Biochemist: Our target is a HicB family antitoxin of a type II toxin-antitoxin system, from Alphaproteobacteria; the sequence may be one domain of it.
Target sequence: MLDYYVALIHKEAGSDYGVMFPDFPGCISVGATYEEAISMGTEALALHVAGMIADGAAVPAPRSLEAIKAAGEDWIDWENAIVTVIPLLPIAQGKPQATNLSLDTGLVEAVDQYAQRAGLTRSAAFTEGARLLMQTRPAGKVDLPVRNKKSAKRAN
Starting binder, a 93-residue minibinder: ETKEEIKEFIKELKKILKKHAKRFEDNKKILEEAIEEALEEDFDSLEEVLDFLVDYAKEEAESYSQLIDLLQGIRFLFGMAGYKVDNIYDYLR

Folding the sequences together gives this model.
Amino acid sequence: MLDYYVALIHKEAGSDYGVMFPDFPGCISVGATYEEAISMGTEALALHVAGMIADGAAVPAPRSLEAIKAAGEDWIDWENAIVTVIPLLPIAQGKPQATNLSLDTGLVEAVDQYAQRAGLTRSAAFTEGARLLMQTRPAGKVDLPVRNKKSAKRAN
Amino acid sequence: ETKEEIKEFIKELKKILKKHAKRFEDNKKILEEAIEEALEEDFDSLEEVLDFLVDYAKEEAESYSQLIDLLQGIRFLFGMAGYKVDNIYDYLR
């Protein structure tokens, strides 16, 4: 199960979407569209946490929106914020390990053809596909009070 | 870009940083100083401005986590000013 952290997204006329994380002061991202802001925010969060781990710092547990608001931290900009949650994805840094999978042969052939055109190995294609799936998969229910509440089951 | 256009871009970075100061938290000071020093320099391209700010961040960062945040902050400023930075993470090497 992935940990999901509250993110605030701001958009003003004529600007890109900005992303900030109340649990991670200074973790910032930007995207030209809402979808890009989510994607780039997900990457920014993963890198920020990797940096904390490399520094030997403890990674804070996700706070609920309610707890974050109750803390009253002045640096958090709530004005016109789109409130969402973004998953902390693991950054795989391990050694390759042979793994046996039972897969549809037609899918494997399609992946091989794609991988050849893209300059990827079969393993790289499957690895990237899995990473993208985890980045885009709905994180489960988001029970956050937002300005325009979206179904938590369809957040992102 | 002309040198005048580059200087105006750097001034726009300053304006954007001021407007969004809260989200930068402690990193605001480092980025403000970097931008002020950039205004005193002559650049031939926006990529040179980017390199200058990144070098400043590398020198001033007190931790790897702060460096990552500063680089993301620089990407934020450039993006909001209309210049997309695709390779900011290459500077982590």
All structures and outcomes here are computed, not measured: each effect comes from comparing how a structure prediction model rates the interfaces, so real binding remains unknown.

Biochemist: Take D69E and F76L together, both on the binder's helix 4. D69 hydrogen-bonds to the target's H48 and packs against its G26, while F76 packs on G18, I28 and V30. Would you be so kind as to tell me whether this double variant binds more tightly or more loosely than the starting design?

Structural biologist: Far more loosely, by prediction, so the starting design stands. The model settles on no reliable pose, leaving no new contacts to read. Leucine is smaller than phenylalanine and not aromatic, which may cost packing, but the two mutations can't be separated.

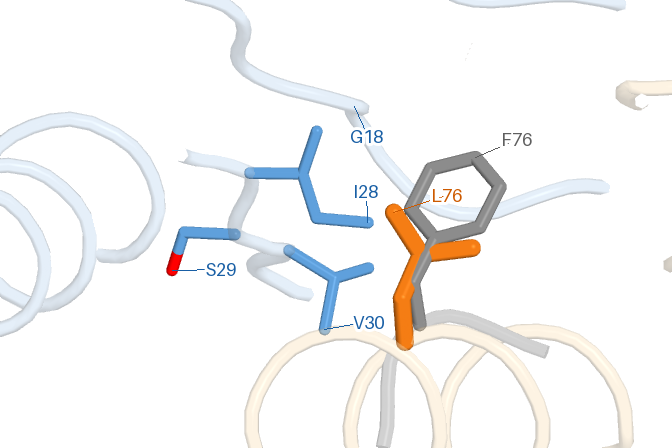
F76L on the binder, with the old side chain in gray, the new one in orange and the target's G18, I28, S29 and V30 in blue. Throughout, dashed lines are the polar contacts of just the one model drawn; the description keeps to bonds found in a majority of the models.

Biochemist: Next is Y64S, at the start of helix 4. Y64 packs on the target's G51, and its backbone hydrogen-bonds to D55. Is binding gained or reduced?

Structural biologist: Gained, according to the model, and Y64S is carried forward. S64 keeps both contacts and adds a side-chain hydrogen bond to D55. A small polar side chain probably suits this acidic residue better than a bulky aromatic one.

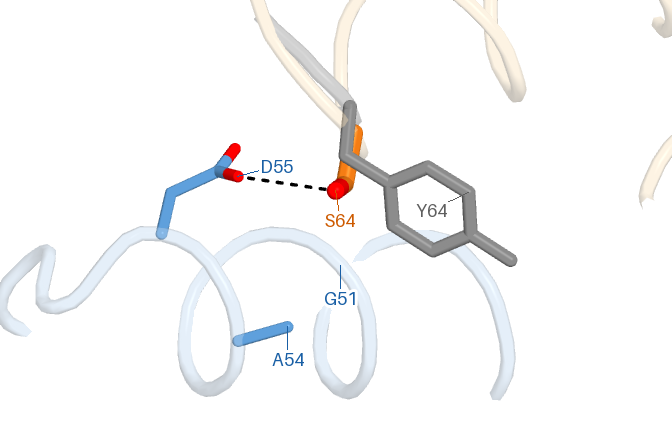
Y64S on the binder, beside the target's G51, A54 and D55.

Biochemist: On helix 1, F24 packs on the target's I28. If it isn't too much trouble, could you let me know whether F24Y is likely to hurt the interaction?

Structural biologist: Yes, the prediction is that it hurts badly, so F24 stays. Y24 still packs on I28, so the listed contacts don't explain the loss. One possibility is that the added hydroxyl is unwelcome in a nonpolar spot.

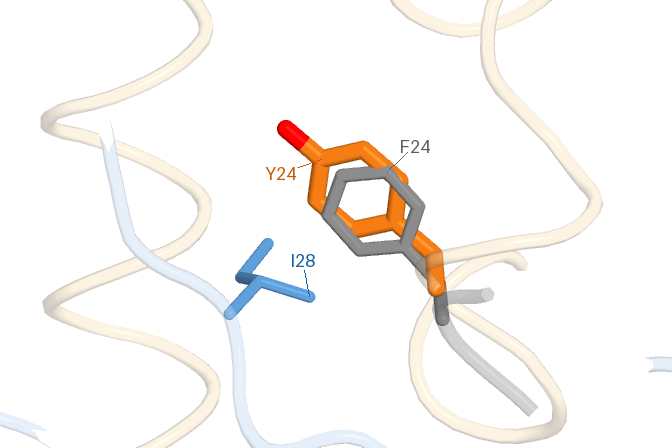
F24Y on the binder, beside the target's I28.

Biochemist: G73, on helix 4, has no steady contact with the target. Would you tell me whether the G73Q variant binds more tightly or more loosely than the best design so far?

Structural biologist: Neither; it is expected to bind about as well, and G73 is kept. Q73 hydrogen-bonds to the backbone of the target's G26 and packs on I28. Elsewhere, though, S64 loses its side-chain bond to D55 and its packing on G51, and E25 no longer packs on W75. The gains and losses may roughly cancel.

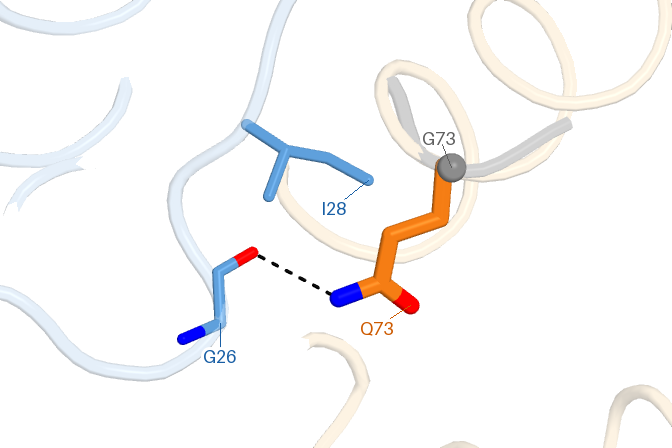
G73Q on the binder, beside the target's G26 and I28.

Biochemist: Now K19E with S63P. K19, on helix 1, forms a salt bridge with the target's E12; S63, in the loop before helix 4, only grazes D55. Is binding gained or reduced?

Structural biologist: Reduced, in the model's view, so neither mutation is kept. E19 has no steady contact, and P63 still only grazes D55. Placing a negative charge near E12 plausibly contributes, but the pair doesn't show how much each mutation matters.

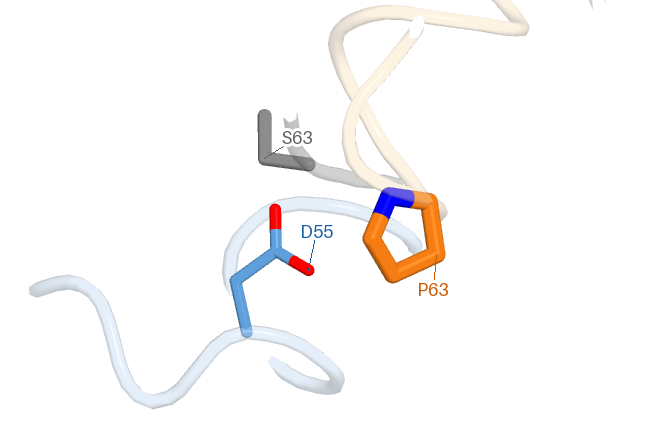
S63P on the binder, beside the target's D55.

Biochemist: S65, on helix 4, packs on the target's G51 and M52 and hydrogen-bonds to D55 through both backbone and side chain. Could you let me know whether S65V is likely to hurt the interaction?

Structural biologist: No, it should actually help, and by a large predicted margin, so S65V joins the best design. V65 gives up the side-chain hydrogen bond but keeps the backbone one, and it packs on H48 as well as G51 and M52. The larger, nonpolar side chain probably fills this surface better.

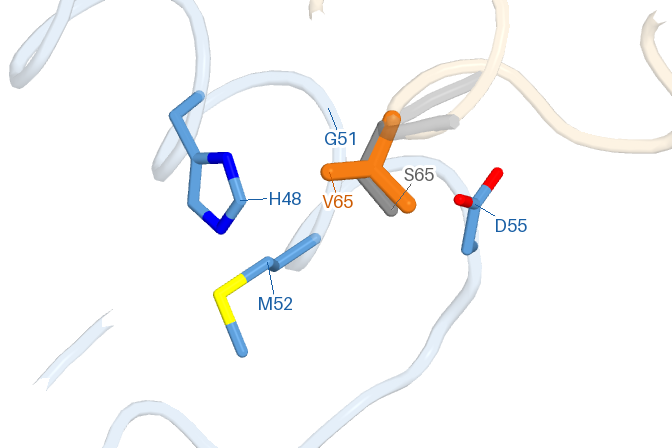
S65V on the binder, beside the target's H48, G51, M52 and D55.

Biochemist: Back on helix 1, K22 packs on the target's W75. Does the K22R variant bind more tightly or more loosely than the best design so far?

Structural biologist: Neither; the predicted binding is about the same, and K22 remains. R22 still packs on W75, and adds a salt bridge with D77 and a hydrogen bond to the backbone of D74. The contacts don't explain why these additions bring no benefit.

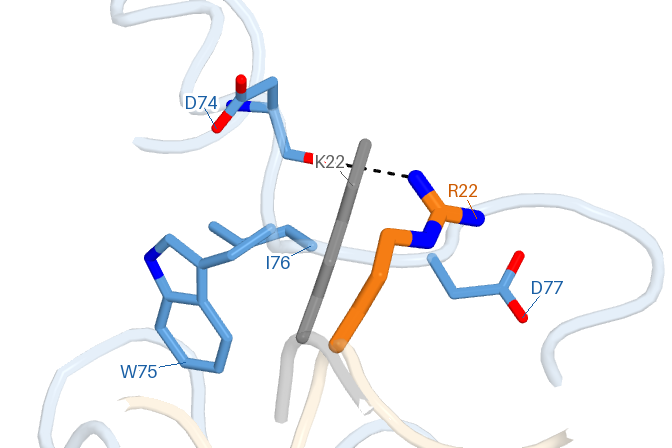
K22R on the binder, beside the target's D74, W75, I76 and D77.

Biochemist: S63 comes up again, this time alone, as S63V. The serine makes only slight contact with the target's D55. Is binding gained or reduced?

Structural biologist: Greatly reduced, by prediction, so S63 stays. The model finds no dependable pose for this variant, and the serine's slight contact doesn't account for so large a loss.

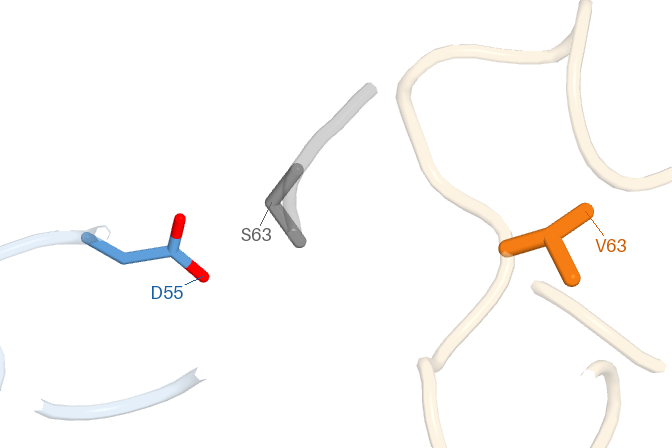
S63V on the binder, laid onto the earlier design's pose, beside the target's D55.

Biochemist: D69 still packs on the target's G26 and hydrogen-bonds to H48. If it isn't too much trouble, is D69L on its own likely to hurt the interaction?

Structural biologist: Yes, severely, the model suggests, so D69 is retained. L69 packs on G26 and H48 but cannot make the side-chain hydrogen bond, which is a likely part of the loss. Nearby, R75 gains a salt bridge with E43 but loses its contacts with V30, and S64 no longer packs on G51.

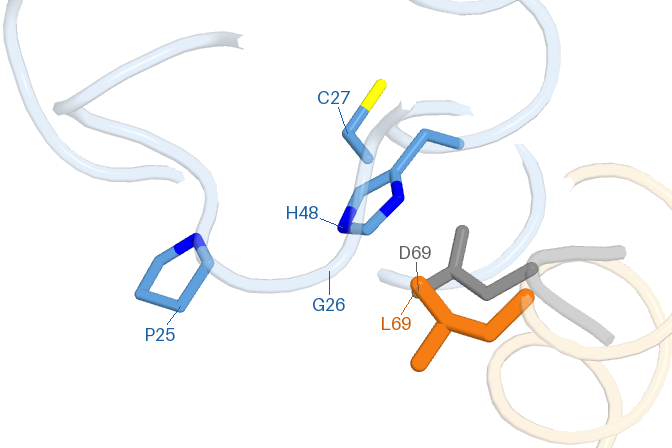
D69L on the binder, beside the target's P25, G26, C27 and H48.

Biochemist: What about D69H combined with G79H? D69 has the contacts just described, and G79, further along helix 4, barely reaches the target's D16. Would this variant bind more tightly or more loosely than the best design so far?

Structural biologist: Much more loosely, by prediction, and neither mutation is adopted. H69 packs on G26 and H48 and even keeps a hydrogen bond to H48, while H79 hydrogen-bonds to D16 and packs on V30. However, R23 loses its packing on I28, and R75 its contacts with V30. Losing the aspartate's negative charge beside H48 may matter, but G79H could also be responsible.

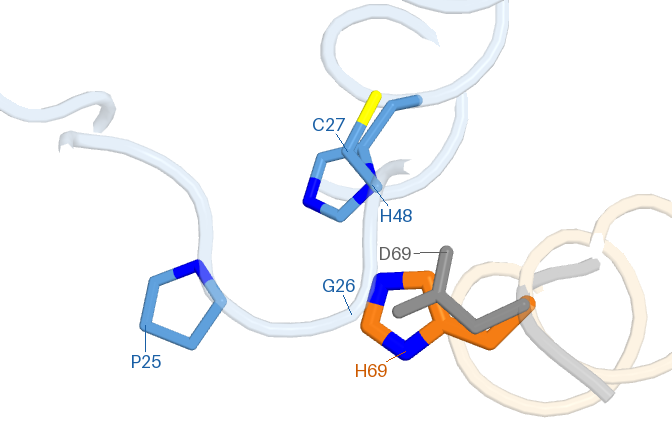
D69H on the binder, beside the target's P25, G26, C27 and H48.

Biochemist: Consider F24K with R75K. F24 packs on the target's I28; R75, on helix 4, hydrogen-bonds to S29 and to the backbone of V30, and packs on V30 and M40. Is binding gained or reduced?

Structural biologist: Strongly reduced, the model predicts, so both original residues stay. K24 merely grazes G26, and K75 keeps only the packing on V30. R23 also loses its packing on M20 and I28, and F76 its packing on V30. A charged lysine is probably a poor substitute for phenylalanine against I28, though the pair leaves the shares unclear.

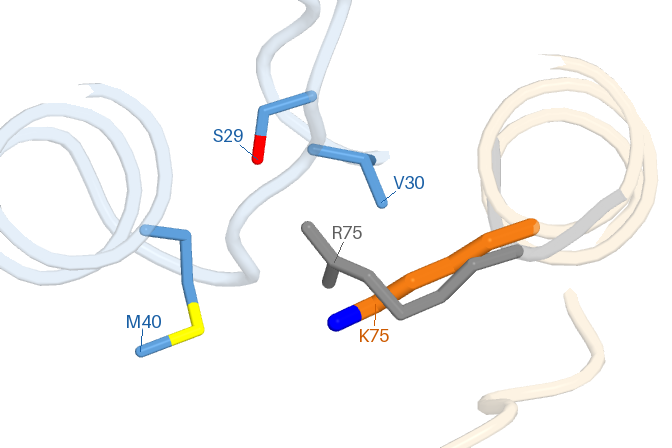
R75K on the binder, beside the target's S29, V30 and M40.

Biochemist: S64N and I68L come together on helix 4. S64 packs on the target's G51 and hydrogen-bonds to D55 through backbone and side chain; I68 packs on L47. Is this pair likely to hurt the interaction?

Structural biologist: Yes, it likely weakens it, so S64 and I68 are kept. N64 retains both hydrogen bonds but packs on D55 instead of G51, and L68 still packs on L47. The larger asparagine may fit less well near G51, but the contacts change little and the mutations aren't separated.

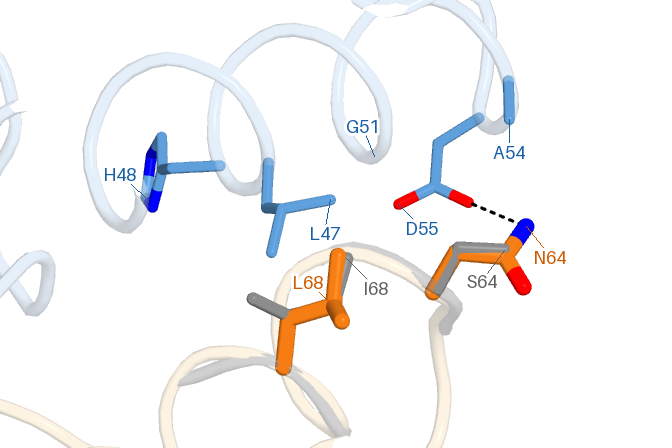
S64N and I68L on the binder, beside the target's L47, H48, G51, A54 and D55.

Biochemist: Now R23W with Q72S. On helix 1, R23 packs on the target's M20 and I28, and its backbone bonds to that of G26. Q72, on helix 4, lightly touches I28, S29, A44 and L47. Would you tell me whether this variant binds more tightly or more loosely than the best design so far?

Structural biologist: More tightly, by prediction, and both mutations are carried forward. W23 keeps the earlier contacts and also packs on H10 and G18, while S72 only brushes I28 and A44. R75 trades its V30 contacts for a salt bridge with E43, and M80 now packs on V30. Tryptophan's broad aromatic surface is a plausible source of the gain, but Q72S was not tested apart.

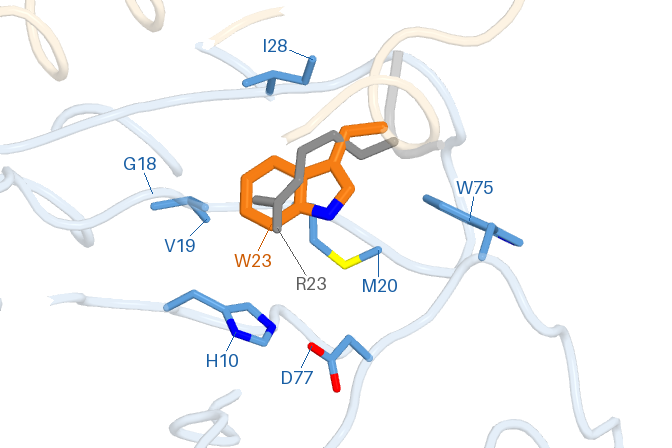
R23W on the binder, beside the target's H10, G18, V19, M20, I28, W75 and D77.

Biochemist: V65 packs on the target's H48, G51 and M52, with a backbone hydrogen bond to D55. Is binding gained or reduced with V65T?

Structural biologist: Neither; it's predicted to be essentially unchanged, and V65 is kept. T65 still packs on H48 and keeps the backbone bond. Its side chain adds hydrogen bonds to D55 and to the backbone of G51 and M52, in place of packing on those two. Polar contacts may simply be offsetting the lost nonpolar ones.

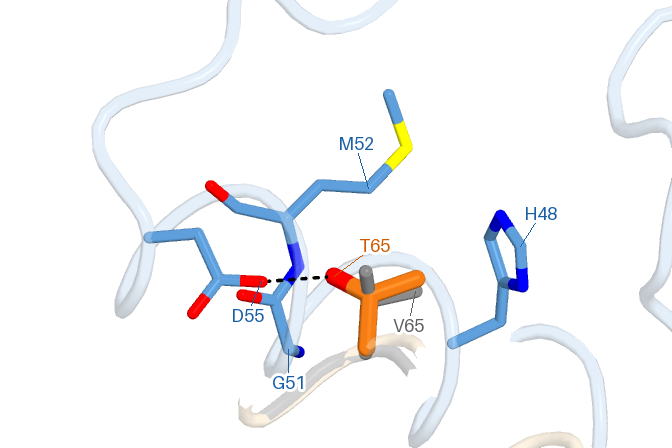
V65T on the binder, beside the target's H48, G51, M52 and D55.

Biochemist: D69 keeps its packing on the target's G26 and its hydrogen bond to H48. Could you let me know whether D69P is likely to hurt the interaction?

Structural biologist: Yes, very badly, according to the model, so D69 remains. P69 packs on H48 but loses the hydrogen bond and the G26 contact. S64 loses its side-chain bond to D55, and V65 its packing on H48 and G51. Proline tends to disrupt helices, which may explain why neighbors are affected.

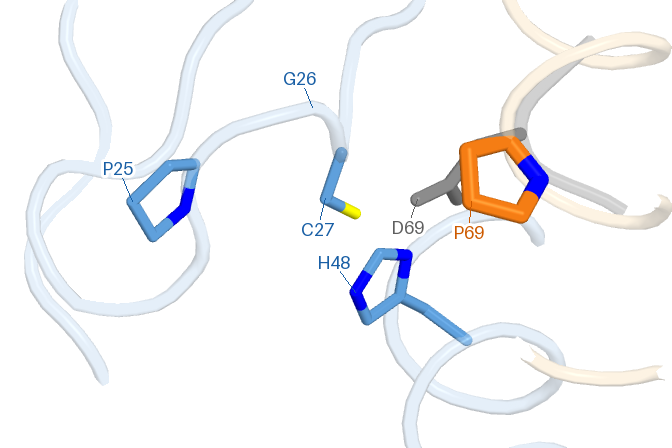
D69P on the binder, beside the target's P25, G26, C27 and H48.

Biochemist: In the best design so far, R75 forms a salt bridge with the target's E43, hydrogen-bonds to S29 and the backbone of M40, and packs on M40. Does R75E bind more tightly or more loosely?

Structural biologist: More loosely, by prediction, so R75 stays. E75 packs on V30 but loses all those contacts, although S72 gains a hydrogen bond to the backbone of I28. Glutamate has the same charge as E43, so it cannot replace the salt bridge.

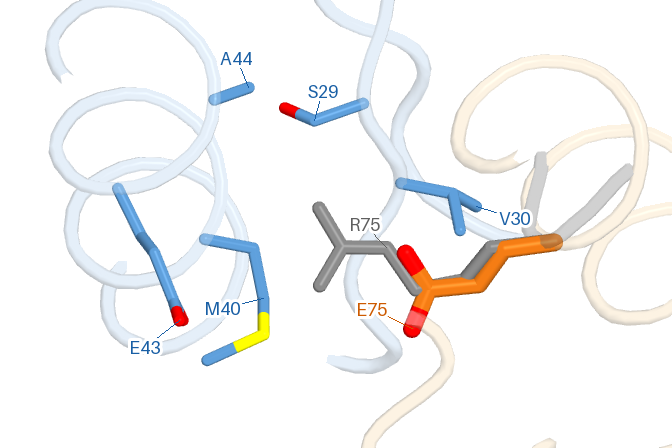
R75E on the binder, beside the target's S29, V30, M40, E43 and A44.

Biochemist: And R75G, which removes the side chain that makes those same contacts? Is binding gained or reduced?

Structural biologist: Reduced, the model indicates, and R75 is kept again. G75 barely touches V30, and the new packing of Y89 on A44 doesn't make up for it. With no side chain, glycine can't supply arginine's charge or reach.

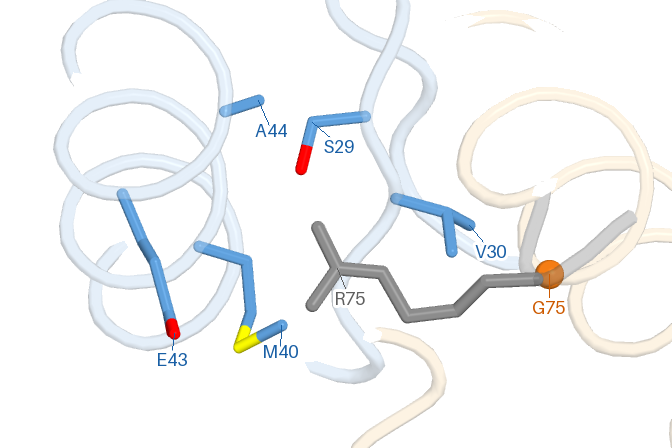
R75G on the binder, beside the target's S29, V30, M40, E43 and A44.

Biochemist: Which design is the overall best, then, and what does this target want from a binder?

Structural biologist: The best one carries Y64S, S65V, R23W and Q72S, and is predicted to bind far better than the starting design.
Final binder: ETKEEIKEFIKELKKILKKHAKWFEDNKKILEEAIEEALEEDFDSLEEVLDFLVDYAKEEAESSVQLIDLLSGIRFLFGMAGYKVDNIYDYLR

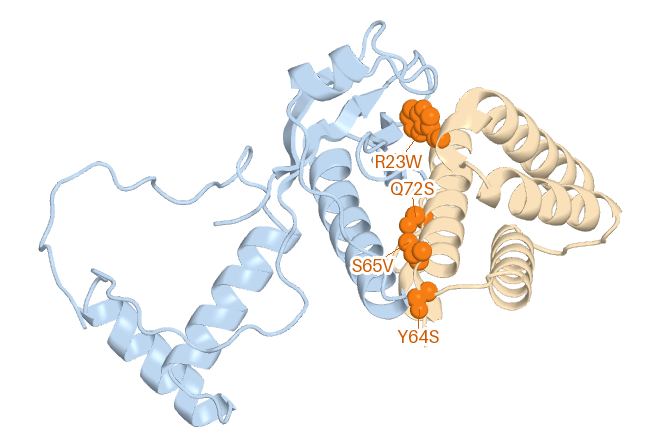
The whole final complex, with the target in pale blue, the binder in pale orange and the side chains that differ from the start as orange spheres.

Structural biologist: The predictions favor nonpolar side chains on the binder facing the target's strands. Position 24 wants phenylalanine against I28: tyrosine alone fails there, and lysine fails in a pair. Tryptophan at 23 looks good across H10, G18, M20 and I28, though it was tested only with Q72S. F76 packs on G18, I28 and V30, and its only replacement, leucine, came paired with D69E.

Where helix 4 meets the target's G51 to D55, a small serine suits position 64, while valine or threonine at 65 is preferred over serine. Aspartate at 69, beside H48, should be left alone: leucine and proline each fail there, and glutamate and histidine fail in pairs. Arginine at 75 is favored for reaching S29, M40 and E43; glycine and glutamate are both worse, and lysine fails alongside F24K.

Around the edge, positive charges suit the target's acidic residues: K19 meets E12 and K84 meets E36. Lysine and arginine serve equally well at 22, beside W75. The things to avoid are valine at 63, a polar group at 24, proline within helix 4, and probably a negative charge facing E12 or E43. An extra contact is no guarantee either, since G73Q and K22R both add some without any predicted gain.